Client: The target is COX assembly mitochondrial protein 1 from Schizosaccharomyces, possibly just one domain of it. Its sequence is: MHPHLDVNNQKQCADLIRALEECHKSFGKFFGECNTIKYELKACLTKDRNDKARLNRENARMRKKVIEENRKKEEIEERILTDRILQQERKKSHANEGAGDNNN

The starting design is an 84-residue minibinder: MDEEAAEDFANLIEIGSEEADLLAEYYRNGGLDDEDLEEFIADMKEEGEADLEELAEEYGVSEDELEAVAQEMLDAFAAALDAD

The predicted pose of the binder on its target:
């Protein structure tokens, strides 16, 4: 969960909500002046959601990248482990040339 | 559906649910009237569906899976708005 990434946007939108609340309390919707604050609030909420959605898309892309990198690392580790096992088997074979063959 | 896709869809739904919670709170506090709330909810639904479609395209999920996730998001919005 990533709730703290949007704290600054919430503060900005909260200020606009208070301004809209005060505007409606003073003038209601009849003067159009509250429409400017309403537009700014919509832009603020849209920005907050778009920022979070963009981060989610970036995180998704990064997860796919990390999964792919981990898969590549696992393949490399499997190759390294396989090479170590084969080298150990070769070393055992070379060592066993003087002691007899006992293959693993 | 892939587990990573499901997690990313759940995160996107949570983002939308958090916005719905904020809208409900603002409405309850008198910062939004009924018309504002309905307008903001409609915009949130349209934008949320677009976000789901983009994520679904990126993961290649089926239309049935996208429809299920979209319904889950709408249900989360309704639950958040009713909690006021």
């Amino acid at each position: 969960m990533h709730p703290h990434l949007d704290v600054n946007n919430q503060k900005q939108c909260a200020d606009l909500i208070r301004a809209l609340e005060e505007c409606h309390k003073s003038f209601g919707k009849f003067f159009g002046e509250c429409n400017t604050i309403k537009y700014e609030l919509k832009a603020c909420l849209t920005k907050d959601r778009n920022d979070k959605a963009r981060l989610n898309r970036e995180n998704a892309r990064m997860r796919k990248k990390v999964i792919e990198e981990n898969r590549k690392k696992e393949e490399i580790e499997e190759r390294i482990l396989t090479d170590r096992i084969l080298q150990q088997e070769r070393k055992k074979s070379h060592a066993n040339e003087g002691a007899g063959d006992n293959n693993n | 559906m892939d587990e990573e896709a499901a997690e990313d869809f759940a995160n996107l739904i949570e983002i939308g649910s958090e916005e719905a919670d904020l809208l409900a709170e603002y409405y309850r506090n008198g910062g939004l009237d009924d018309e504002d709330l309905e307008e903001f909810i409609a915009d949130m639904k349209e934008e949320g569906e677009a976000d789901l479609e983009e994520l679904a395209e990126e993961y290649g999920v089926s239309e049935d899976e996208l429809e299920a996730v979209a319904q889950e998001m709408l249900d989360a919005f309704a639950a958040a708005l009713d909690a006021d």

What is the site like?

Consultant: It is mostly helical. The target's Ile17, Leu41 and Leu45 offer hydrophobic surface, while Lys38, Lys42, Arg49, Lys52, Arg57 and Arg63 supply positive charge. All structures and outcomes here are computed, not measured.

Client: How does the binder's recognition of the target change with aspartate in place of Glu35 and valine in place of Phe40?

Consultant: Predicted recognition worsens, and the mutant has no reliable placement. Glu35 has no stable contact, but Phe40, in the binder's second helix, rests on target Lys42 and Leu45. Valine may be too short, though neither replacement is tested alone.

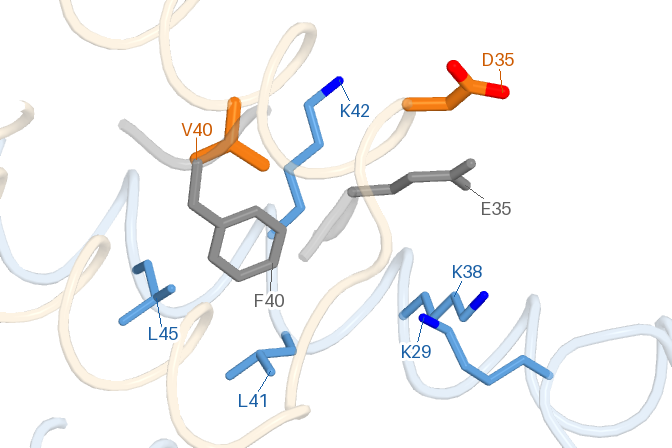
Valine for Phe40 and aspartate for Glu35 near target Lys29, Lys42 and Leu45, with old side chains gray, new ones orange and target residues blue. Throughout, dashed lines are the polar contacts of just the one model drawn; only those that persist from model to model count as bonds in the text.

Client: Could lysine in place of Ile15, leucine in place of Tyr26, isoleucine in place of Phe40 and asparagine in place of Glu58 boost affinity?

Consultant: No, predicted binding falls, with no dependable pose. The first helix gives up Ile15, which lies against target Lys52, and Tyr26, which covers target Ile17 and Leu45. Losing two aromatic rings and putting lysine beside lysine are both plausible causes.

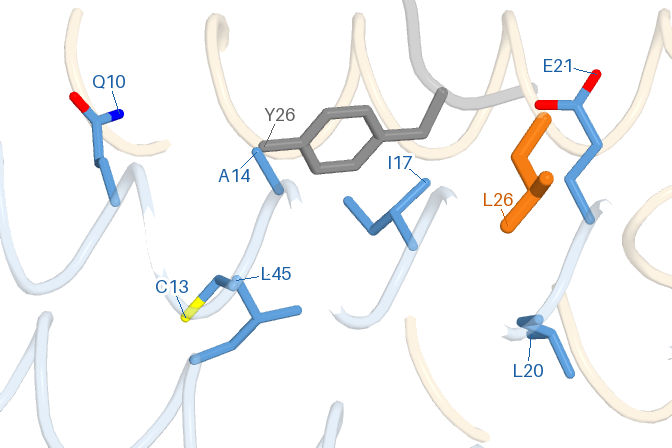
Leucine for Tyr26 near target Ile17 and Leu45.

Client: Is tyrosine in place of Gly16 favourable or unfavourable?

Consultant: Favourable in the prediction, making this the running best. Glycine makes no lasting contact, whereas tyrosine reaches from the first helix to target Arg49, and aromatic rings suit arginine's flat end. Binder Gly31 also gains a backbone hydrogen bond to target His24, while binder Glu18 loses its salt bridge to target Lys52.

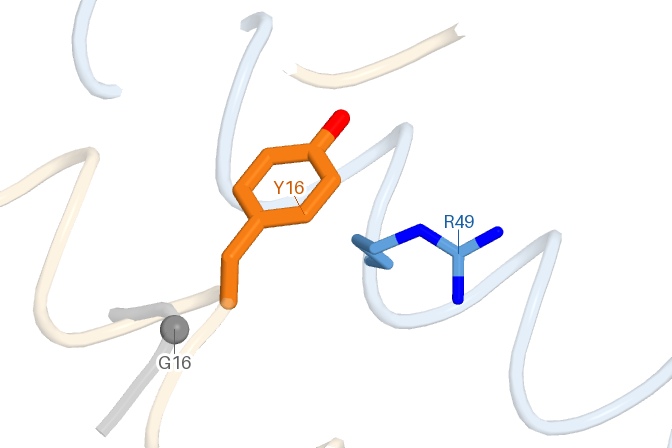
Tyrosine for Gly16 beside target Arg49.

Client: With lysine in place of Glu19, valine in place of Gly31, tryptophan in place of Phe40 and lysine in place of Glu54, how does binding compare with the running best?

Consultant: It is predicted to be far weaker, and the pose is uncertain. Glu19 sits against target Arg49 and Glu54 pairs with target Arg57, so both lysines probably meet repulsion. The other replacements may contribute.

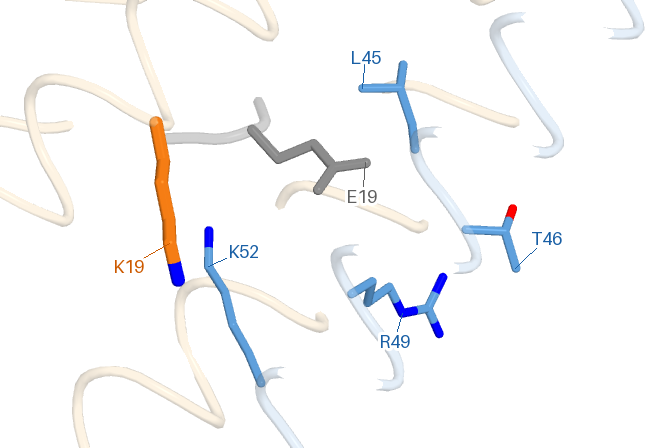
Lysine for Glu19 near target Arg49 and Lys52.

Client: What happens to recognition with phenylalanine in place of Leu12, methionine in place of Glu19, serine in place of Asp43 and aspartate in place of Glu54?

Consultant: It worsens sharply in the prediction, leaving no trustworthy pose. Leu12 touches target Ala53, where a ring might crowd, and the acids facing target Arg49 and Lys42 disappear. The blame cannot be divided.

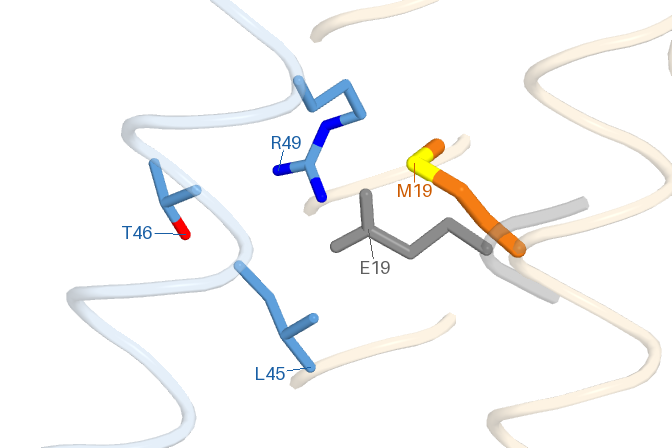
Methionine for Glu19, overlaid on the earlier pose, near target Leu45 and Arg49.

Client: Could glutamine in place of Glu54 strengthen binding?

Consultant: No, predicted binding stays level. Glutamine loses the salt bridge to target Arg57 but still leans on it, suggesting this charge is dispensable. Tyrosine at 16 remains the only replacement kept.

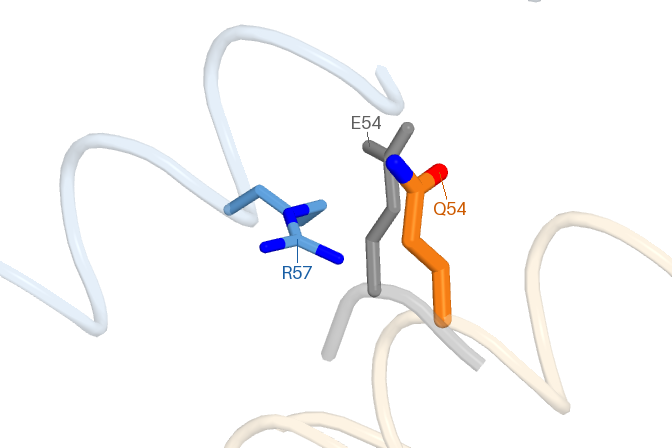
Glutamine for Glu54 beside target Arg57.

Client: Are arginine in place of Leu12 and tryptophan in place of Tyr26 favourable?

Consultant: Favourable, by prediction, and both are kept. Tyr26 now touches target Ile17 and Leu41, and the broader tryptophan adds Leu45. Arginine keeps the contact with target Ala53, despite nearby positive Arg57. The pose shifts, pairing binder Glu7 with target Arg63 and binder Asp8 with target Arg57, so neither replacement earns sole credit.

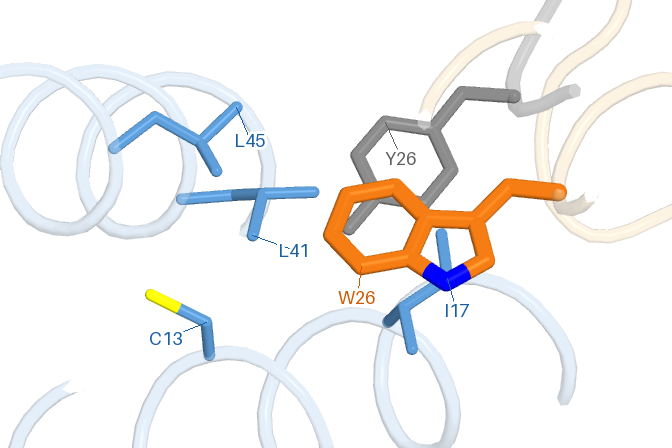
Tryptophan for Tyr26 near target Ile17, Leu41 and Leu45.

Client: How does a mutant with glutamate in place of Asp8 and phenylalanine in place of Trp26 compare?

Consultant: Its predicted binding matches the running best. Glutamate keeps the salt bridge to target Arg57 and adds packing there, while phenylalanine retains only target Ile17. Either the effects offset or tryptophan's extra reach matters little.

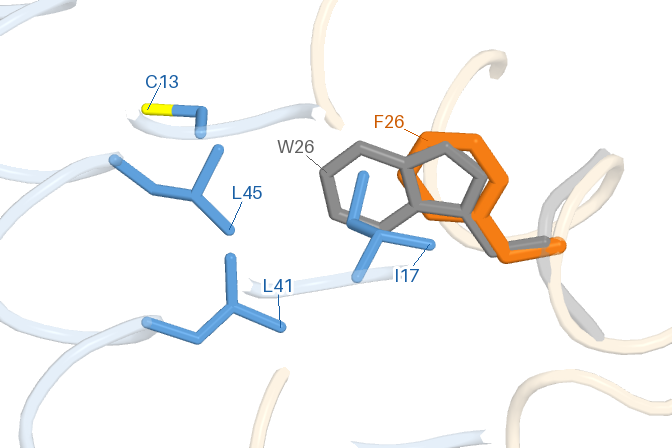
Phenylalanine for Trp26 near target Ile17, Leu41 and Leu45.

Client: How do leucine in place of Asp36 and methionine in place of Phe40 alter recognition?

Consultant: Predicted recognition worsens. Leucine touches target Lys38 but cannot keep the salt bridge, and binder Glu39 loses its own bridge to that lysine. Methionine holds target Leu41 and Lys42, dropping Phe40's contacts with Lys38 and Leu45. Either loss could matter.

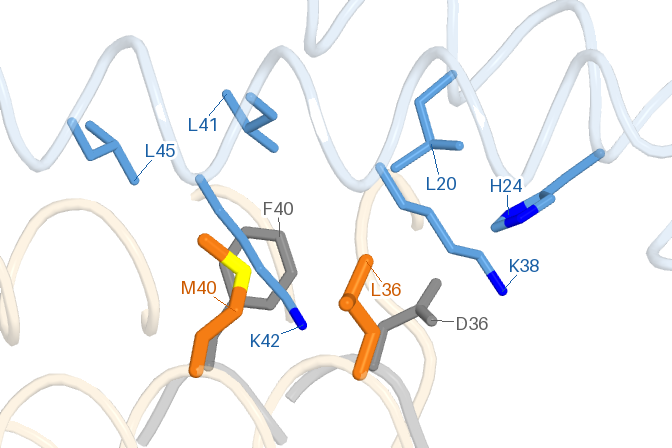
Methionine for Phe40 and leucine for Asp36 near target Lys38, Leu41, Lys42 and Leu45.

Client: Could phenylalanine in place of Trp26 and tyrosine in place of Phe40 raise affinity?

Consultant: No, it is expected to stay level. Phenylalanine lies on target Ala14 and Ile17, leaving the leucines. Tyrosine keeps target Leu41 and Lys42 and hydrogen bonds to the backbone of Lys38. Both positions seem to accept another aromatic ring.

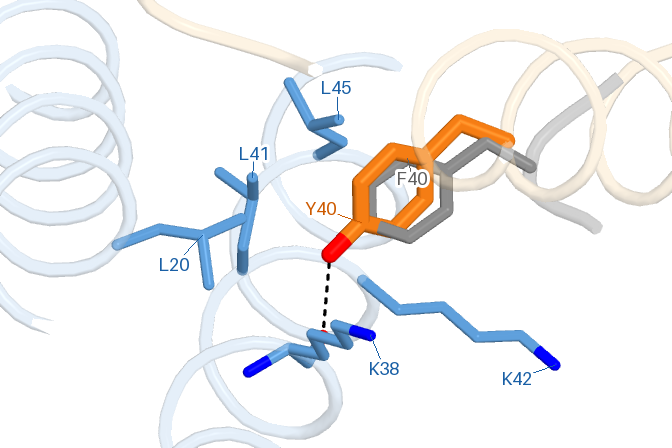
Tyrosine for Phe40 near target Lys38, Leu41 and Lys42.

Client: Are glutamine in place of Gly31 and aspartate in place of Glu47 favourable or unfavourable?

Consultant: Favourable in the model, and both join the running best. Gly31, in a binder loop, only grazes the target, whereas glutamine rests on target Ile17 and hydrogen bonds to Glu21. Aspartate preserves the salt bridge to target Arg49, and binder Glu18 regains target Lys52. Glutamine looks the likelier contributor, but is not isolated.

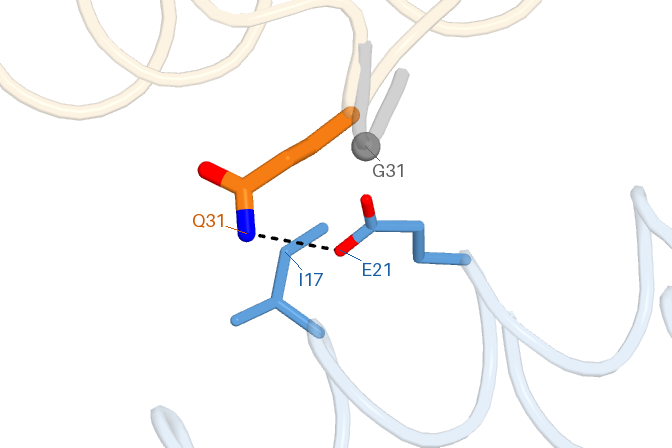
Glutamine for Gly31 beside target Ile17 and Glu21.

Client: How does binding compare with glycine in place of Glu19 and arginine in place of Asp43?

Consultant: It is predicted to be much weaker, without a credible pose. Glu19 touches target Leu45 and pairs with Arg49; glycine can do neither and may loosen the helix. Arginine replaces a salt bridge to target Lys42 with probable repulsion.

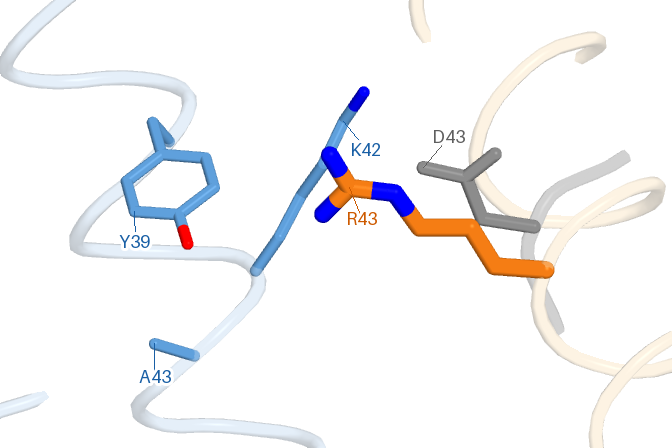
Arginine for Asp43, overlaid on the earlier pose, near target Lys42.

Client: How is recognition altered by histidine in place of Tyr27, serine in place of Asp33, leucine in place of Met44 and alanine in place of Asp82?

Consultant: Predicted recognition improves, and all four are carried forward. Met44, in the second helix, merely brushes target Arg49, while leucine settles against it. The other three make no steady contact before or after, and binder Tyr16 loses a hydrogen bond to that arginine, so contacts explain the gain only partly.

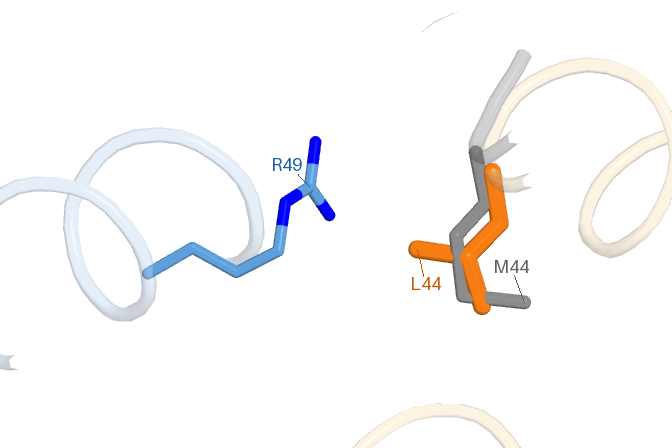
Leucine for Met44 beside target Arg49.

Client: Could leucine in place of Glu7, glutamine in place of Glu39, tryptophan in place of Phe40 and phenylalanine in place of Leu44 boost binding?

Consultant: No, they are predicted to reduce it. Glu7's salt bridge to target Arg63 goes, as do Glu39's to target Lys38 and Lys42. Tryptophan keeps Phe40's partners, and the new phenylalanine moves from target Arg49 to Lys42 and Leu45. The lost charge pairs are plausible culprits.

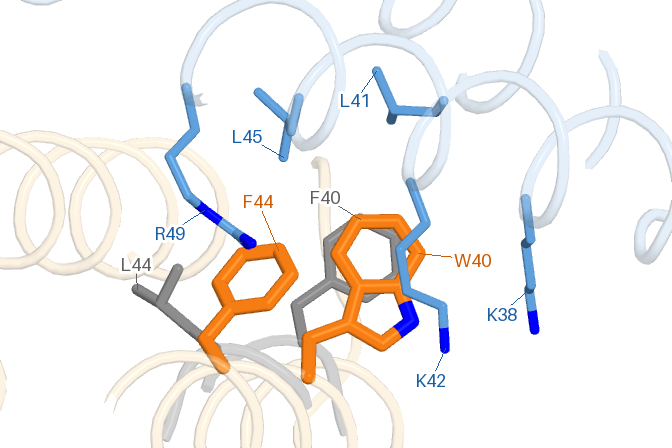
Tryptophan for Phe40 and phenylalanine for Leu44 near target Lys42, Leu45 and Arg49.

Client: Are glutamate in place of Arg12, glycine in place of Leu32, glutamate in place of Asp47 and isoleucine in place of Val69 favourable?

Consultant: Strongly unfavourable, as modelled. Position 12 trades target Ala53 for a hydrogen bond to Asn56, and glycine removes the loop's Leu32 contact with target Ile17. Binder Asp8 and Gln31 also lose their polar partners. Position 47 still pairs with target Arg49 and 69 stays off the interface, so suspicion falls on the first two.

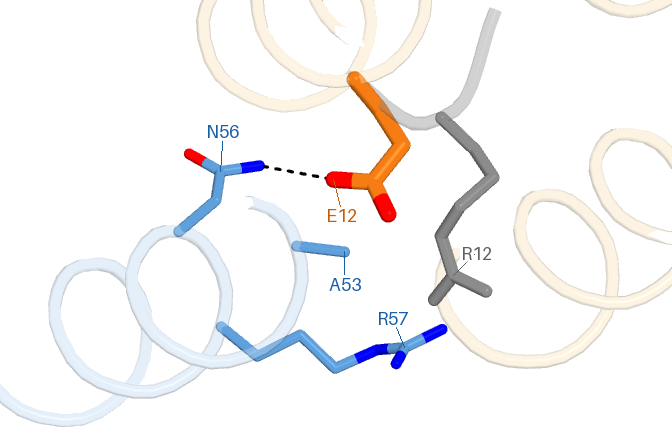
Glutamate for Arg12 near target Ala53, Asn56 and Arg57.

Client: How does a mutant with glutamate in place of both Asp8 and Arg12, phenylalanine in place of Tyr16 and tyrosine in place of Trp26 compare?

Consultant: It is predicted to bind more weakly than the running best. Glutamate 12 pairs with target Arg57 but leaves Ala53, and position 8 switches from target Arg57 to Arg63. Phenylalanine keeps target Arg49, while tyrosine holds only target Ile17. An attractive new charge pair evidently guarantees nothing.

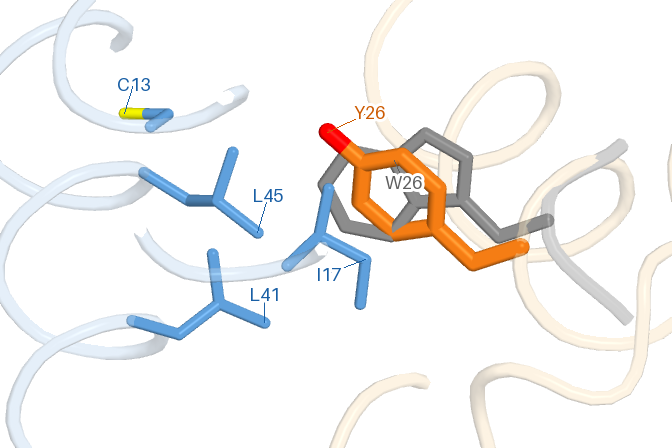
Tyrosine for Trp26 near target Ile17, Leu41 and Leu45.

Client: How does recognition respond to phenylalanine in place of Tyr16, asparagine in place of Glu18, valine in place of Leu23 and serine in place of Asp43?

Consultant: Predicted recognition is unchanged. The ring at 16 stays on target Arg49, and position 23 still just skims target Leu45. Asparagine loses the salt bridge to target Lys52, while serine keeps target Lys42 through a hydrogen bond. These two acids appear negotiable.

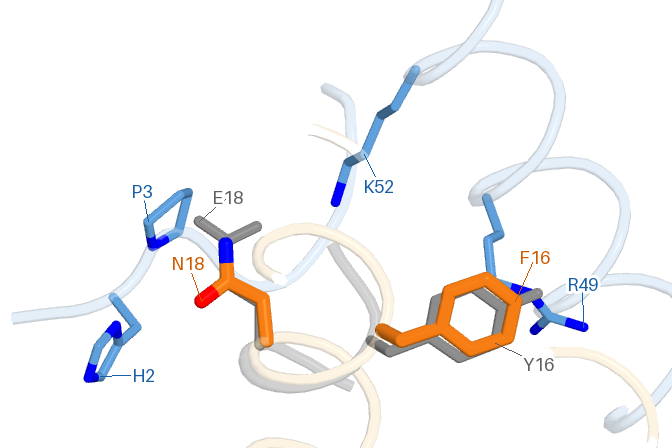
Asparagine for Glu18 and phenylalanine for Tyr16 near target Arg49 and Lys52.

Client: Could aspartate in place of Glu19 improve affinity?

Consultant: No, computed binding stays level. The shorter acid loses target Leu45 and lies near target Asp48, but still pairs with Arg49. Charge seems to matter more than length here.

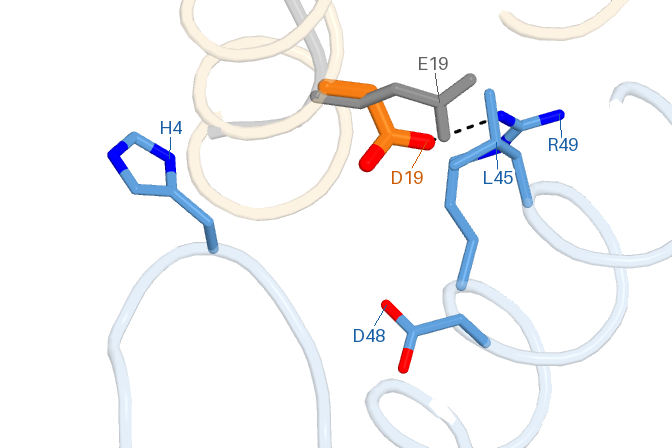
Aspartate for Glu19 near target Leu45, Asp48 and Arg49.

Client: Is serine in place of Glu58 favourable or unfavourable?

Consultant: Neither; it looks neutral in the prediction. The salt bridge from the second helix to target Arg57 disappears, perhaps cheaply because that arginine has other partners.

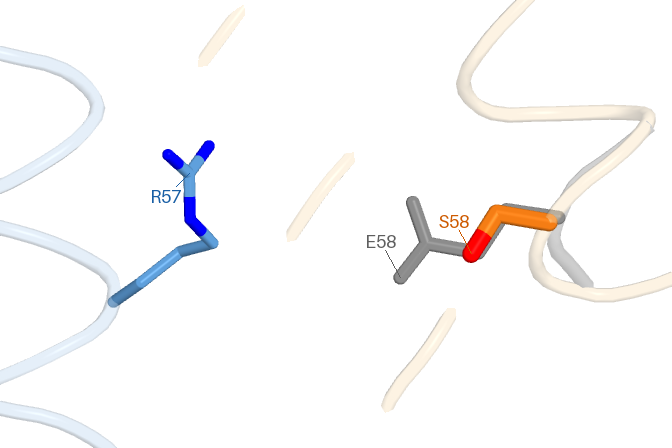
Serine for Glu58 near target Arg57.

Client: Which design is best overall?

Consultant: The mutant that introduces Leu44. It carries Arg12, Tyr16, Trp26, His27, Gln31, Ser33, Leu44, Asp47 and Ala82, and is predicted to bind far better than the start, with a confidently modelled interface. Its sequence is: MDEEAAEDFANRIEIYSEEADLLAEWHRNGQLSDEDLEEFIADLKEDGEADLEELAEEYGVSEDELEAVAQEMLDAFAAALAAD

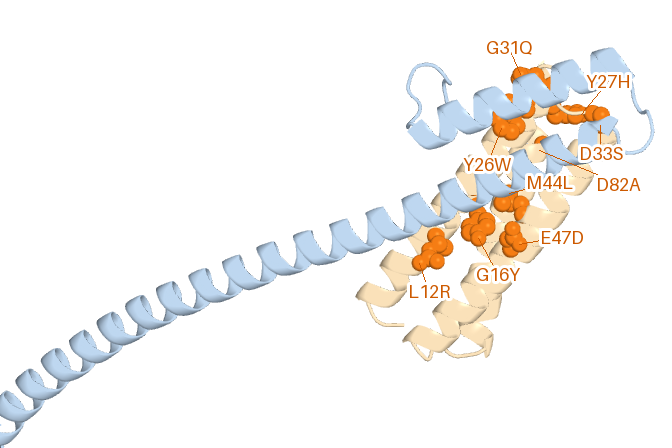
The final complex, with the target pale blue, the binder pale orange and side chains that differ from the start as orange spheres.

Client: What does this target want from a binder?

Consultant: The predictions favour aromatic rings at binder positions 26 and 40, over target Ile17, Leu41 and Leu45, with Gln31 and Leu32 alongside Ile17. They favour surrounding target Arg49 with a ring at 16, packing from Ile15 and Leu44, and acids at 19 and 47. Tyrosine at 16 is the only gain shown by a single replacement.

Acids at 7, 8, 36 and 39 suit the target's basic residues, while the charges at 18, 43, 54 and 58 seem individually dispensable. Though drawn from combined replacements, the predictions argue against non-aromatic residues at 26 or 40, losing the acid at 19, glutamate at 12, glycine at 32, and positive charges at 15, 19, 43 or 54.